Side-chain chemistry of a nanobody against a Streptomyces barrel-like protein

The site posed a mixed chemical problem. Its strands displayed aliphatic and aromatic side chains alongside arginines, and its loops added further charges and exposed backbone. A binder had to cover the nonpolar surface without stranding polar groups away from water. The target was an allene oxide cyclase barrel-like domain-containing protein from Streptomyces, and the binder was a nanobody (VHH).

Target sequence: MSDVGGRSCQVIHVESEELTTQCLITIELERGSLTMQSLWSGRTSSLDMAVTGGTGVYGNARGTARYWDIATPDERLRAEILR

Starting nanobody: QVQLVESGGALVQPGGSLRLSCAASGFTRSRIVVRWYRQAPGKEREWVAAINNIVWLTTYEDSVKGRFTISRDDARNTVYLQMNSLKPEDTAVYYCAAASKPSLYGGVILFDDDHWGQGTQVTVSS

Predicted structure:
Amino acid sequence: MSDVGGRSCQVIHVESEELTTQCLITIELERGSLTMQSLWSGRTSSLDMAVTGGTGVYGNARGTARYWDIATPDERLRAEILR
Amino acid sequence: QVQLVESGGALVQPGGSLRLSCAASGFTRSRIVVRWYRQAPGKEREWVAAINNIVWLTTYEDSVKGRFTISRDDARNTVYLQMNSLKPEDTAVYYCAAASKPSLYGGVILFDDDHWGQGTQVTVSS
């Protein structure tokens, strides 16, 4: 496991002034982890992601997530897990 | 057992520059976000800048944009705050803080600062 927090997004396409990154984010929580992924332009303060799995109590997690106000004190990630 | 130690605070003239360091020790991985705050005498602590290590984003409070730059040296496990064009109103104790253990509350994952340094004094005065 490399730099989990620092290198979660990888540039996969460059067109003119626009970057597209592929982000794979794993968030370690008290009772397990959640794994999410999406594309991101790097130009927005929010990011919609698919919840693709997890560990522990989140082992069968599927759903969507929204990550907003990134890198501010109000940073939030809402996960909507399907039942 | 993350320990954060700030350094680099000093007395400088208006227009001067300083670089603050926030050195982390004790653990291998978990600093999801590192944030700088400051507190001037008689005022509430305010956020200054942040670096998010999940998505490679840096952000700044409006009054410091263009003057302050946050950066990271992974080899030294240190986050820096480069402060240029310093003004008397930048005088404060500067703190670094890290969010390393996200918490779940009401379906929302929070990235609250769970480790704090002790602070370093910056004084901008003629």
């Amino acid at each position: 496991m490399s730099d989990v927090g620092g290198r979660s997004c990888q540039v996969i396409h460059v067109e003119s002034e626009e970057l597209t990154t592929q982000c794979l984010i794993t968030i370690e929580l008290e009772r397990g982890s959640l794994t999410m992924q999406s594309l991101w332009s790097g130009r927005t303060s929010s990011l919609d992601m698919a919840v693709t799995g997890g560990t522990g109590v989140y082992g069968n997690a599927r759903g969507t997530a929204r990550y907003w106000d990134i890198a501010t004190p109000d940073e939030r990630l809402r996960a909507e897990i399907l039942r | 057992q993350v320990q954060l130690v700030e350094s680099g605070g000093a007395l400088v003239q208006p227009g001067g520059s300083l670089r603050l360091s926030c050195a982390a020790s004790g653990f291998t991985r978990s600093r999801i976000v590192v944030r700088w705050y400051r507190q001037a005498p008689g005022k509430e602590r305010e956020w200054v800048a942040a670096i998010n290590n999940i998505v490679w984003l840096t952000t700044y409070e409006d009054s410091v944009k263009g003057r302050f730059t946050i950066s990271r040296d992974d080899a030294r496990n240190t986050v820096y705050l480069q402060m240029n064009s310093l003004k008397p109103e930048d005088t404060a104790v500067y703190y670094c803080a890290a969010a390393s253990k996200p918490s779940l509350y009401g379906g929302v994952i929070l990235f609250d600062d769970d480790h704090w340094g002790q602070g370093t004094q910056v004084t901008v005065s003629s």

Both the structures and each mutation's effect on binding were computed, not measured. Residues were numbered sequentially along each chain, without an antibody scheme. All mutations were in the nanobody, and each variant was built on and compared with the template, the best design so far.

The first variant carried Val108Glu in CDR3, where valine had rested against the target's Arg76 and Arg78. Predicted binding was reduced. No reliable pose emerged, so the contacts could not explain why an acid fared poorly near arginines.

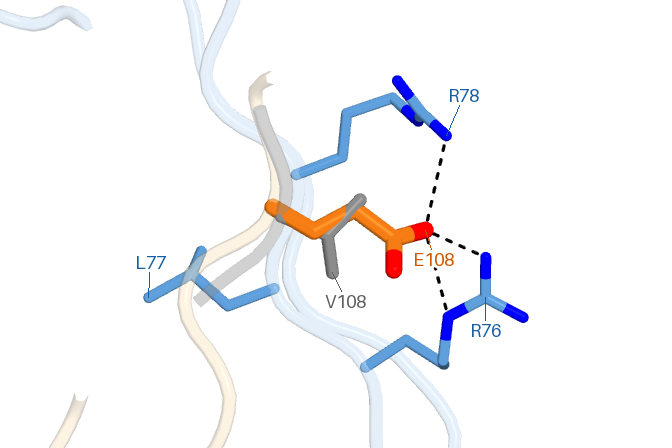
Val108Glu with target Arg76, Leu77 and Arg78, showing the old side chain in gray, the new one in orange and target residues in blue. The close-ups each come from a single predicted structure, whose polar contacts are dashed; the discussion ignores those that don't recur across predictions.

Phe111Trp enlarged a CDR3 ring that lay against target Ile27, Tyr67, Glu75 and Leu77. It was predicted to destabilize the complex. The nanobody could not be placed with confidence, but the indole may have been too bulky for this patch.

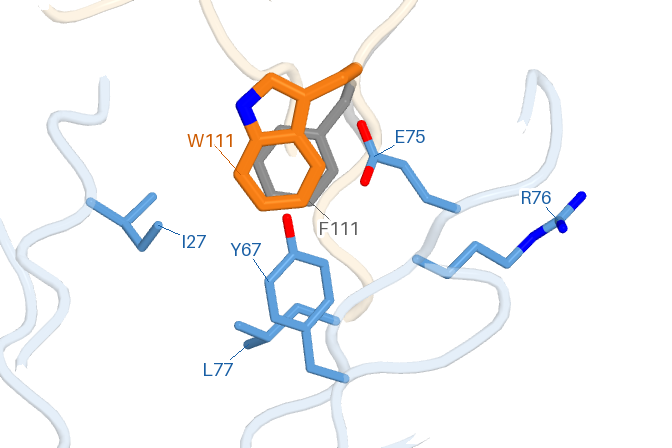
Phe111Trp with target Ile27, Tyr67, Glu75 and Leu77.

Asn52Ser shortened a CDR2 residue that hydrogen-bonded to target Tyr67 and Glu75 and touched Ile70 and Ala71. Predicted affinity was higher, and this variant became the template. Serine only grazed Ile70 and Ala71. The binder's Val33 gained contact with Ala71, while its Leu104 and Gly107 lost their target contacts. Relief of crowding may have outweighed the lost hydrogen bonds.

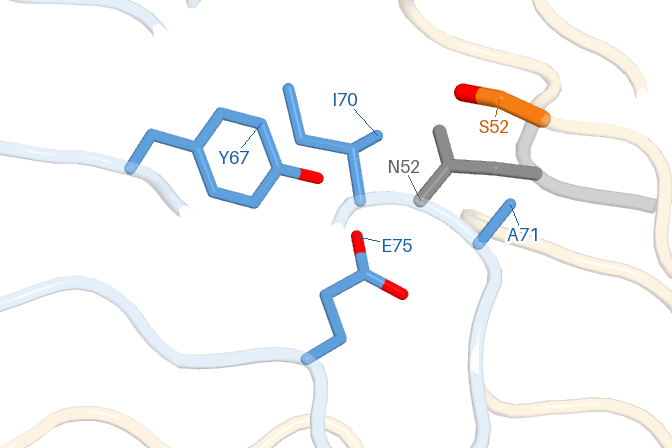
Asn52Ser with target Tyr67, Ile70, Ala71 and Glu75.

Thr59Gly + Val108Lys changed a CDR2 threonine touching target Thr72 and the valine beside target Arg76 and Arg78. The pair was far inferior by the score and gave no dependable pose. Charge repulsion at the lysine or added flexibility at the glycine could have been responsible.

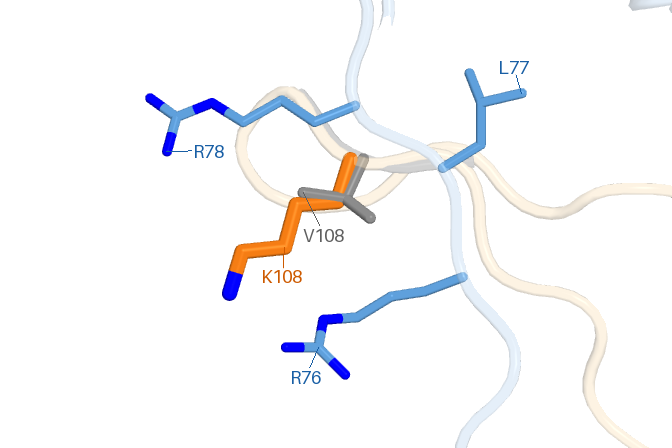
Val108Lys with target Arg76, Leu77 and Arg78.

Ile32Lys placed a charge at a CDR1 position with no persistent target contact. It was predicted to be harmful. Lysine found no partner either, and a small change in hydrogen bonding between binder Ile54 and target Ser8 offered no clear explanation.

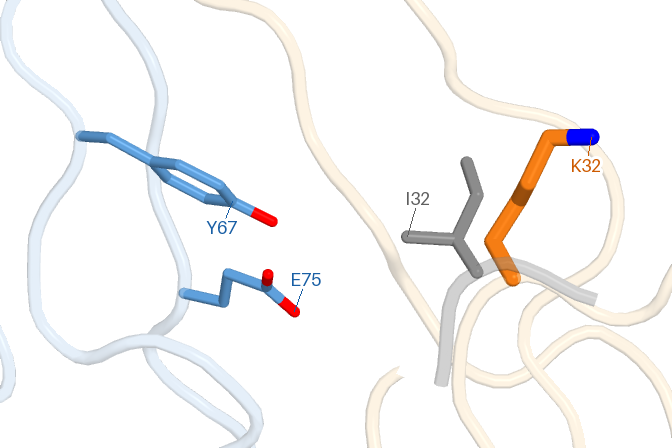
Ile32Lys with target Tyr67 and Glu75.

Asn53Ser + Pro102Val replaced a CDR2 asparagine that lay against target Arg7, bonded backbone to backbone, and a CDR3 proline touching target Ile27. Predicted affinity was much lower, and the pose was uncertain. Losing proline may have loosened CDR3, although neither mutation was tested alone.

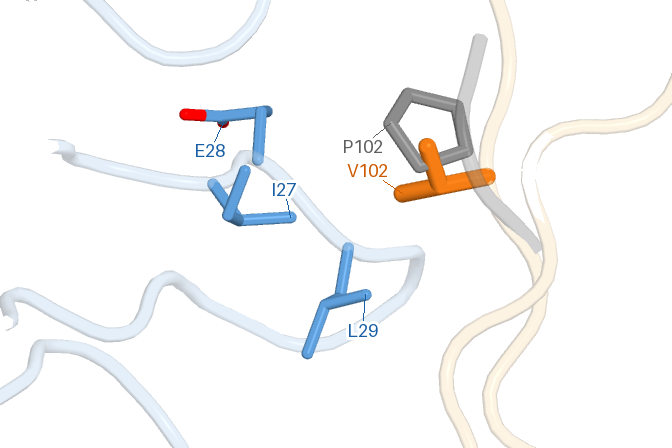
Pro102Val with target Ile27, Glu28 and Leu29.

Arg29His + Asn53Tyr altered the same asparagine and a CDR1 arginine that formed a salt bridge with target Glu28 and hydrogen-bonded to its backbone. Predicted binding was essentially unchanged, and the template was kept. His29 let go of Glu28, Tyr53 preserved the backbone bond to Arg7, and binder Arg72 paired with target Asp3. The Glu28 bridge seemed dispensable or compensated.

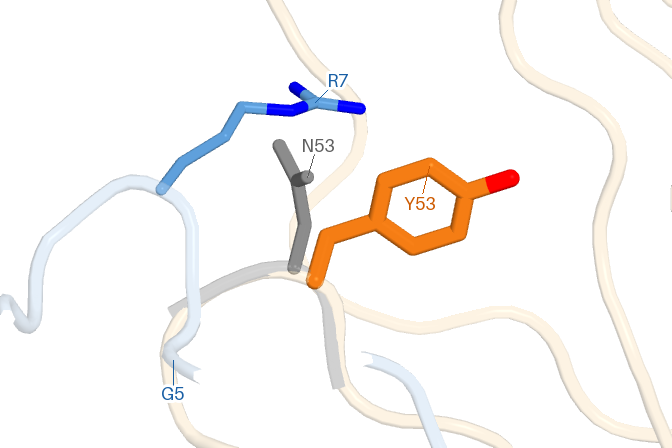
Asn53Tyr with target Gly5 and Arg7.

Leu110His exchanged a CDR3 leucine that leaned on target Arg76. It was predicted to stabilize the complex and was carried forward. Histidine kept that packing and added a hydrogen bond to Arg76, though binder Val108 lost touch with target Arg78. A polar ring probably suited the arginine better than a plain hydrocarbon did.

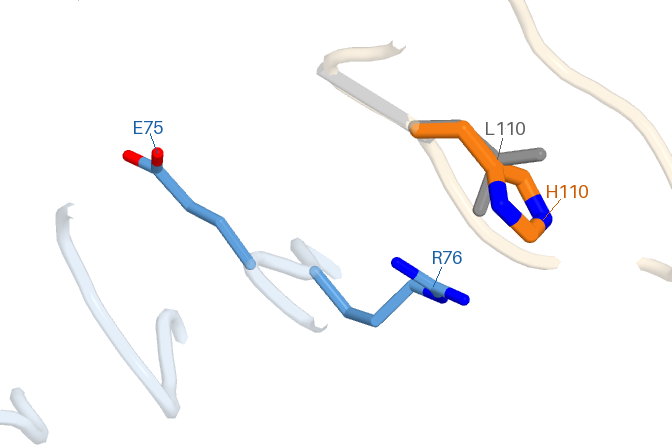
Leu110His with target Glu75 and Arg76.

Ser52Arg put a long cation where serine had only brushed target Ile70 and Ala71. Predicted binding was sharply reduced. Arginine touched Ala71 and formed a salt bridge with target Glu75, but it also approached target Arg7, and the nanobody shifted. Repulsion and crowding were plausible causes, consistent with a preference for a small residue here.

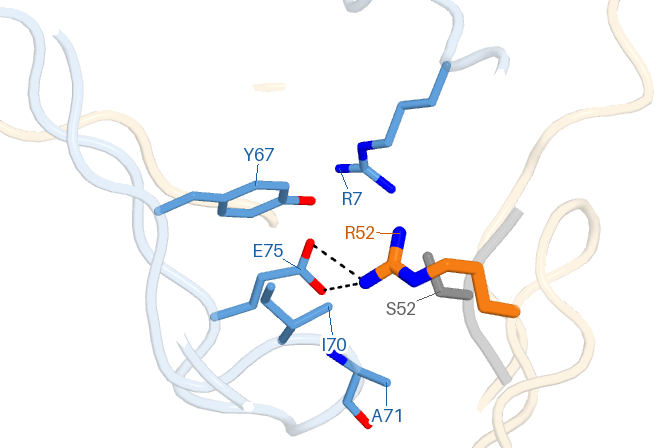
Ser52Arg with target Arg7, Ile70, Ala71 and Glu75.

Arg29Ser + Trp56Asp removed the arginine paired with target Glu28 and a CDR2 tryptophan lying on target Trp40. The variant was superior by the score and became the template. Ser29 made no lasting contact, Asp56 settled against target Arg7, and binder Val33 and Val55 parted from target Ala71 and Ile70, respectively. An acid near Arg7 may have improved charge complementarity, but the mutations' shares could not be separated.

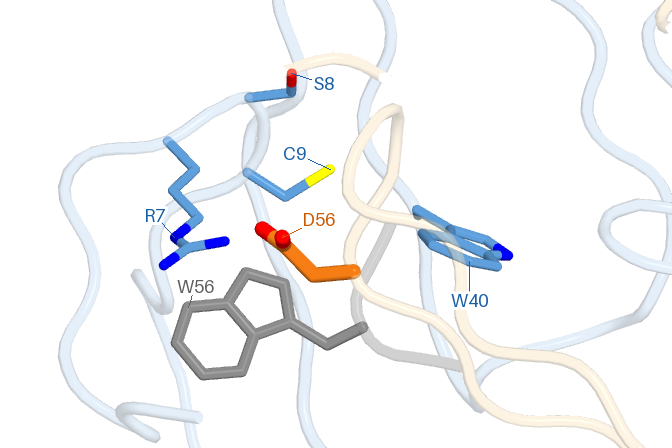
Trp56Asp with target Arg7, Ser8, Cys9 and Trp40.

Ala50Gln + Val108Ala enlarged a CDR2 alanine facing target Ala71 and trimmed the valine, which now touched target Trp68 and Arg76. Together they were predicted to be very harmful. Gln50 reached target Ala71, Thr72 and Glu75, while Ala108 barely met its strand. The pose moved, and binder Arg35 lost its hydrogen bonds to the target backbone. Glutamine may have displaced that arginine, and thinner packing at 108 may also have mattered.

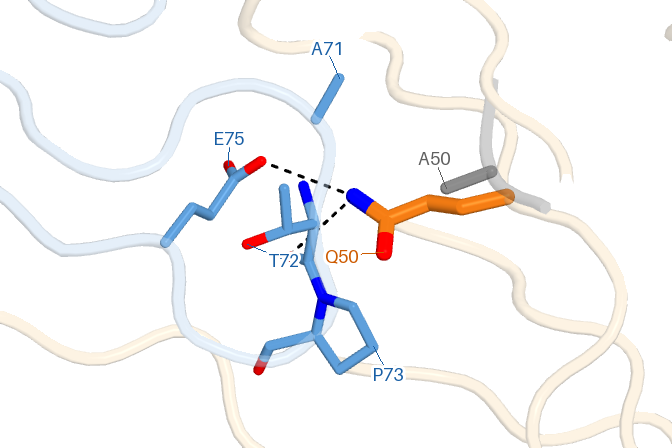
Ala50Gln with target Ala71, Thr72, Pro73 and Glu75.

Phe111Ile removed the ring seated among target Ile27, Tyr67, Glu75, Arg76 and Leu77. Predicted affinity was far lower. In a shifted pose, isoleucine reached only Tyr67 and Glu75. Taken with the tryptophan variant, this suggested that both the size and the shape of phenylalanine mattered.

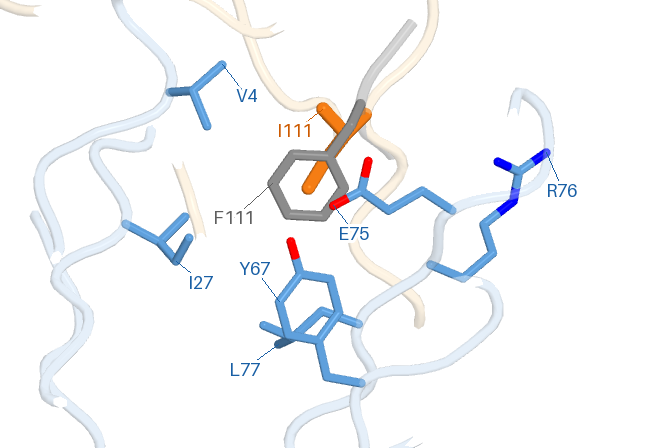
Phe111Ile with target Ile27, Tyr67, Glu75, Arg76 and Leu77.

Ile54Arg changed a CDR2 residue that covered target Ile25 and Tyr67 and hydrogen-bonded through its backbone to Ser8. It was predicted to destabilize the complex greatly. Arginine retained those contacts and added a salt bridge to target Glu75, although the pose changed. The cost of burying a charge on nonpolar surface probably exceeded that gain.

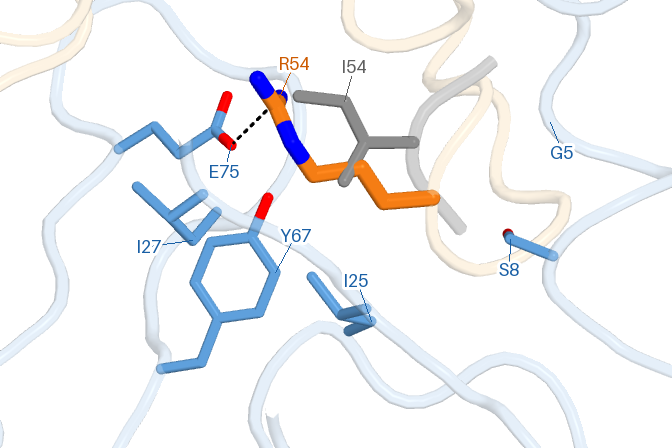
Ile54Arg with target Ser8, Ile25, Tyr67 and Glu75.

Arg35Val replaced the CDR1 arginine that paired with target Glu75, hydrogen-bonded to the backbone of Ala71 and Thr72, and lay along Thr72 and Pro73. Predicted binding was severely reduced, and no trustworthy pose remained. A short nonpolar side chain presumably could not sustain that polar network.

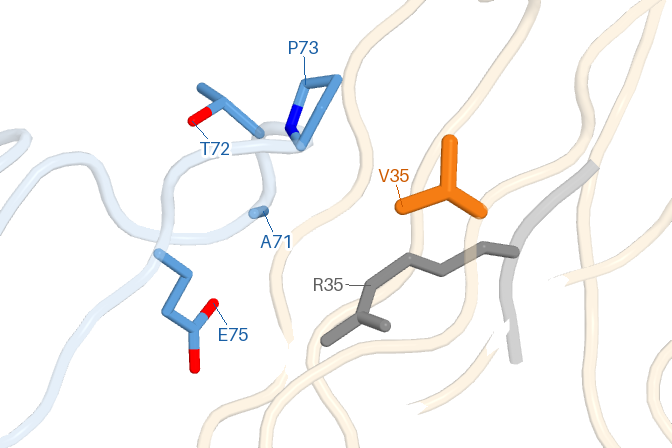
Arg35Val with target Ala71, Thr72, Pro73 and Glu75.

Val33Asn + His110Tyr changed a CDR1 valine that skimmed target Ala71 and Glu75, along with the histidine bonded to target Arg76. The variant was inferior by the score. Asn33 scarcely reached the target, and Tyr110 touched Arg76 without a hydrogen bond. As the pose shifted, binder Phe111 left target Tyr67. The missing bond may have contributed, though either mutation could have caused the decline.

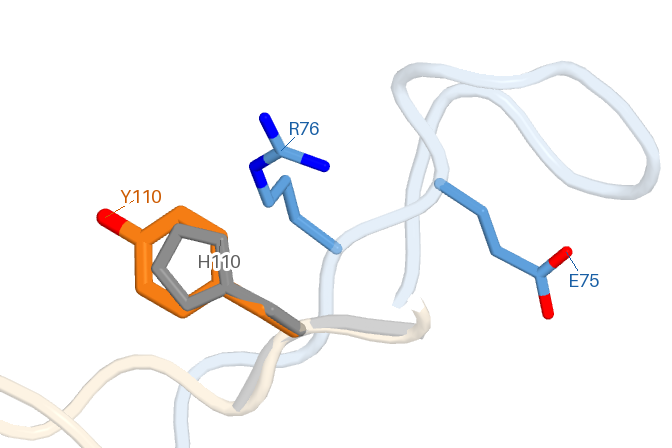
His110Tyr with target Glu75 and Arg76.

Ile54Arg + Leu57Tyr replaced the isoleucine over target Ile25 and Tyr67 and a CDR2 leucine touching target Trp40, Arg43 and Ile70. Predicted affinity was lower. In a rearranged complex, Arg54 lay against target Ser8 and Cys9, while Tyr57 kept leucine's partners and added Gly42, Thr44 and Ala71. The loss was smaller than with Ile54Arg alone, so tyrosine's broader packing may have partly compensated.

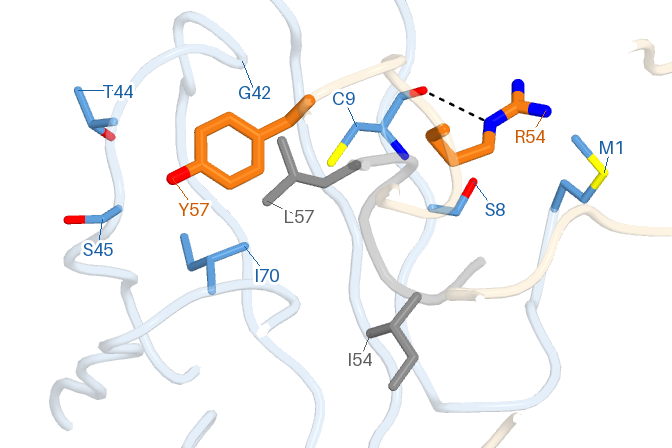
Ile54Arg + Leu57Tyr with target Ser8, Cys9, Gly42, Thr44 and Ile70.

Val33Asn + Phe111Tyr made polar both the valine near target Ala71 and Glu75 and the ring spanning target Ile27, Tyr67 and Glu75 through Leu77. The pair was predicted to be strongly harmful. Asn33 hydrogen-bonded to Glu75, but the pose moved and Tyr111 held only Tyr67 and Glu75. The hydroxyl may have fitted poorly, though its effect was not isolated.

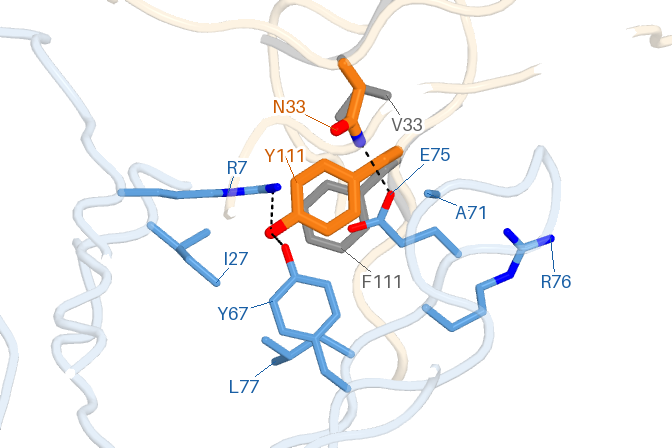
Val33Asn + Phe111Tyr with target Ile27, Tyr67, Ala71, Glu75 and Leu77.

The best design overall carried Arg29Ser + Asn52Ser + Trp56Asp + Leu110His. Its predicted binding was greatly improved over the start, and its interface was modelled with confidence.

Final nanobody: QVQLVESGGALVQPGGSLRLSCAASGFTSSRIVVRWYRQAPGKEREWVAAISNIVDLTTYEDSVKGRFTISRDDARNTVYLQMNSLKPEDTAVYYCAAASKPSLYGGVIHFDDDHWGQGTQVTVSS

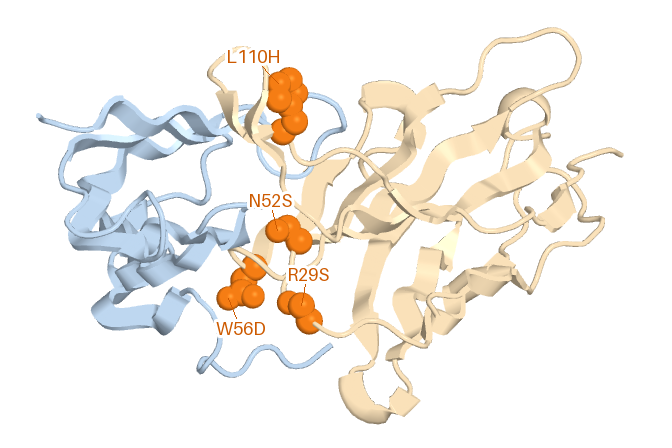
The final complex, with the target in pale blue, the nanobody in pale orange and side chains that differ from the start as orange spheres.

The predictions favored a binder with nonpolar side chains over the target's strands: phenylalanine at 111 against Ile27, Tyr67 and Leu77, isoleucine at 54 against Ile25 and Tyr67, and valine at 108. Binder Val55 and Ile109 extended this cover but were never varied. Arginine at 35 appeared to anchor the target loop from Ala71 to Glu75, with small residues preferred nearby, serine at 52 and probably alanine at 50. The target's arginines were best met by histidine at 110 for Arg76 and, less certainly, aspartate at 56 for Arg7.

The predictions disfavored resizing the ring at 111, replacing Arg35 with valine, placing an acid at 108, and adding positive charge at 32, 52 or 54. New polar bonds to target Glu75 did not rescue any variant in which the pose had shifted.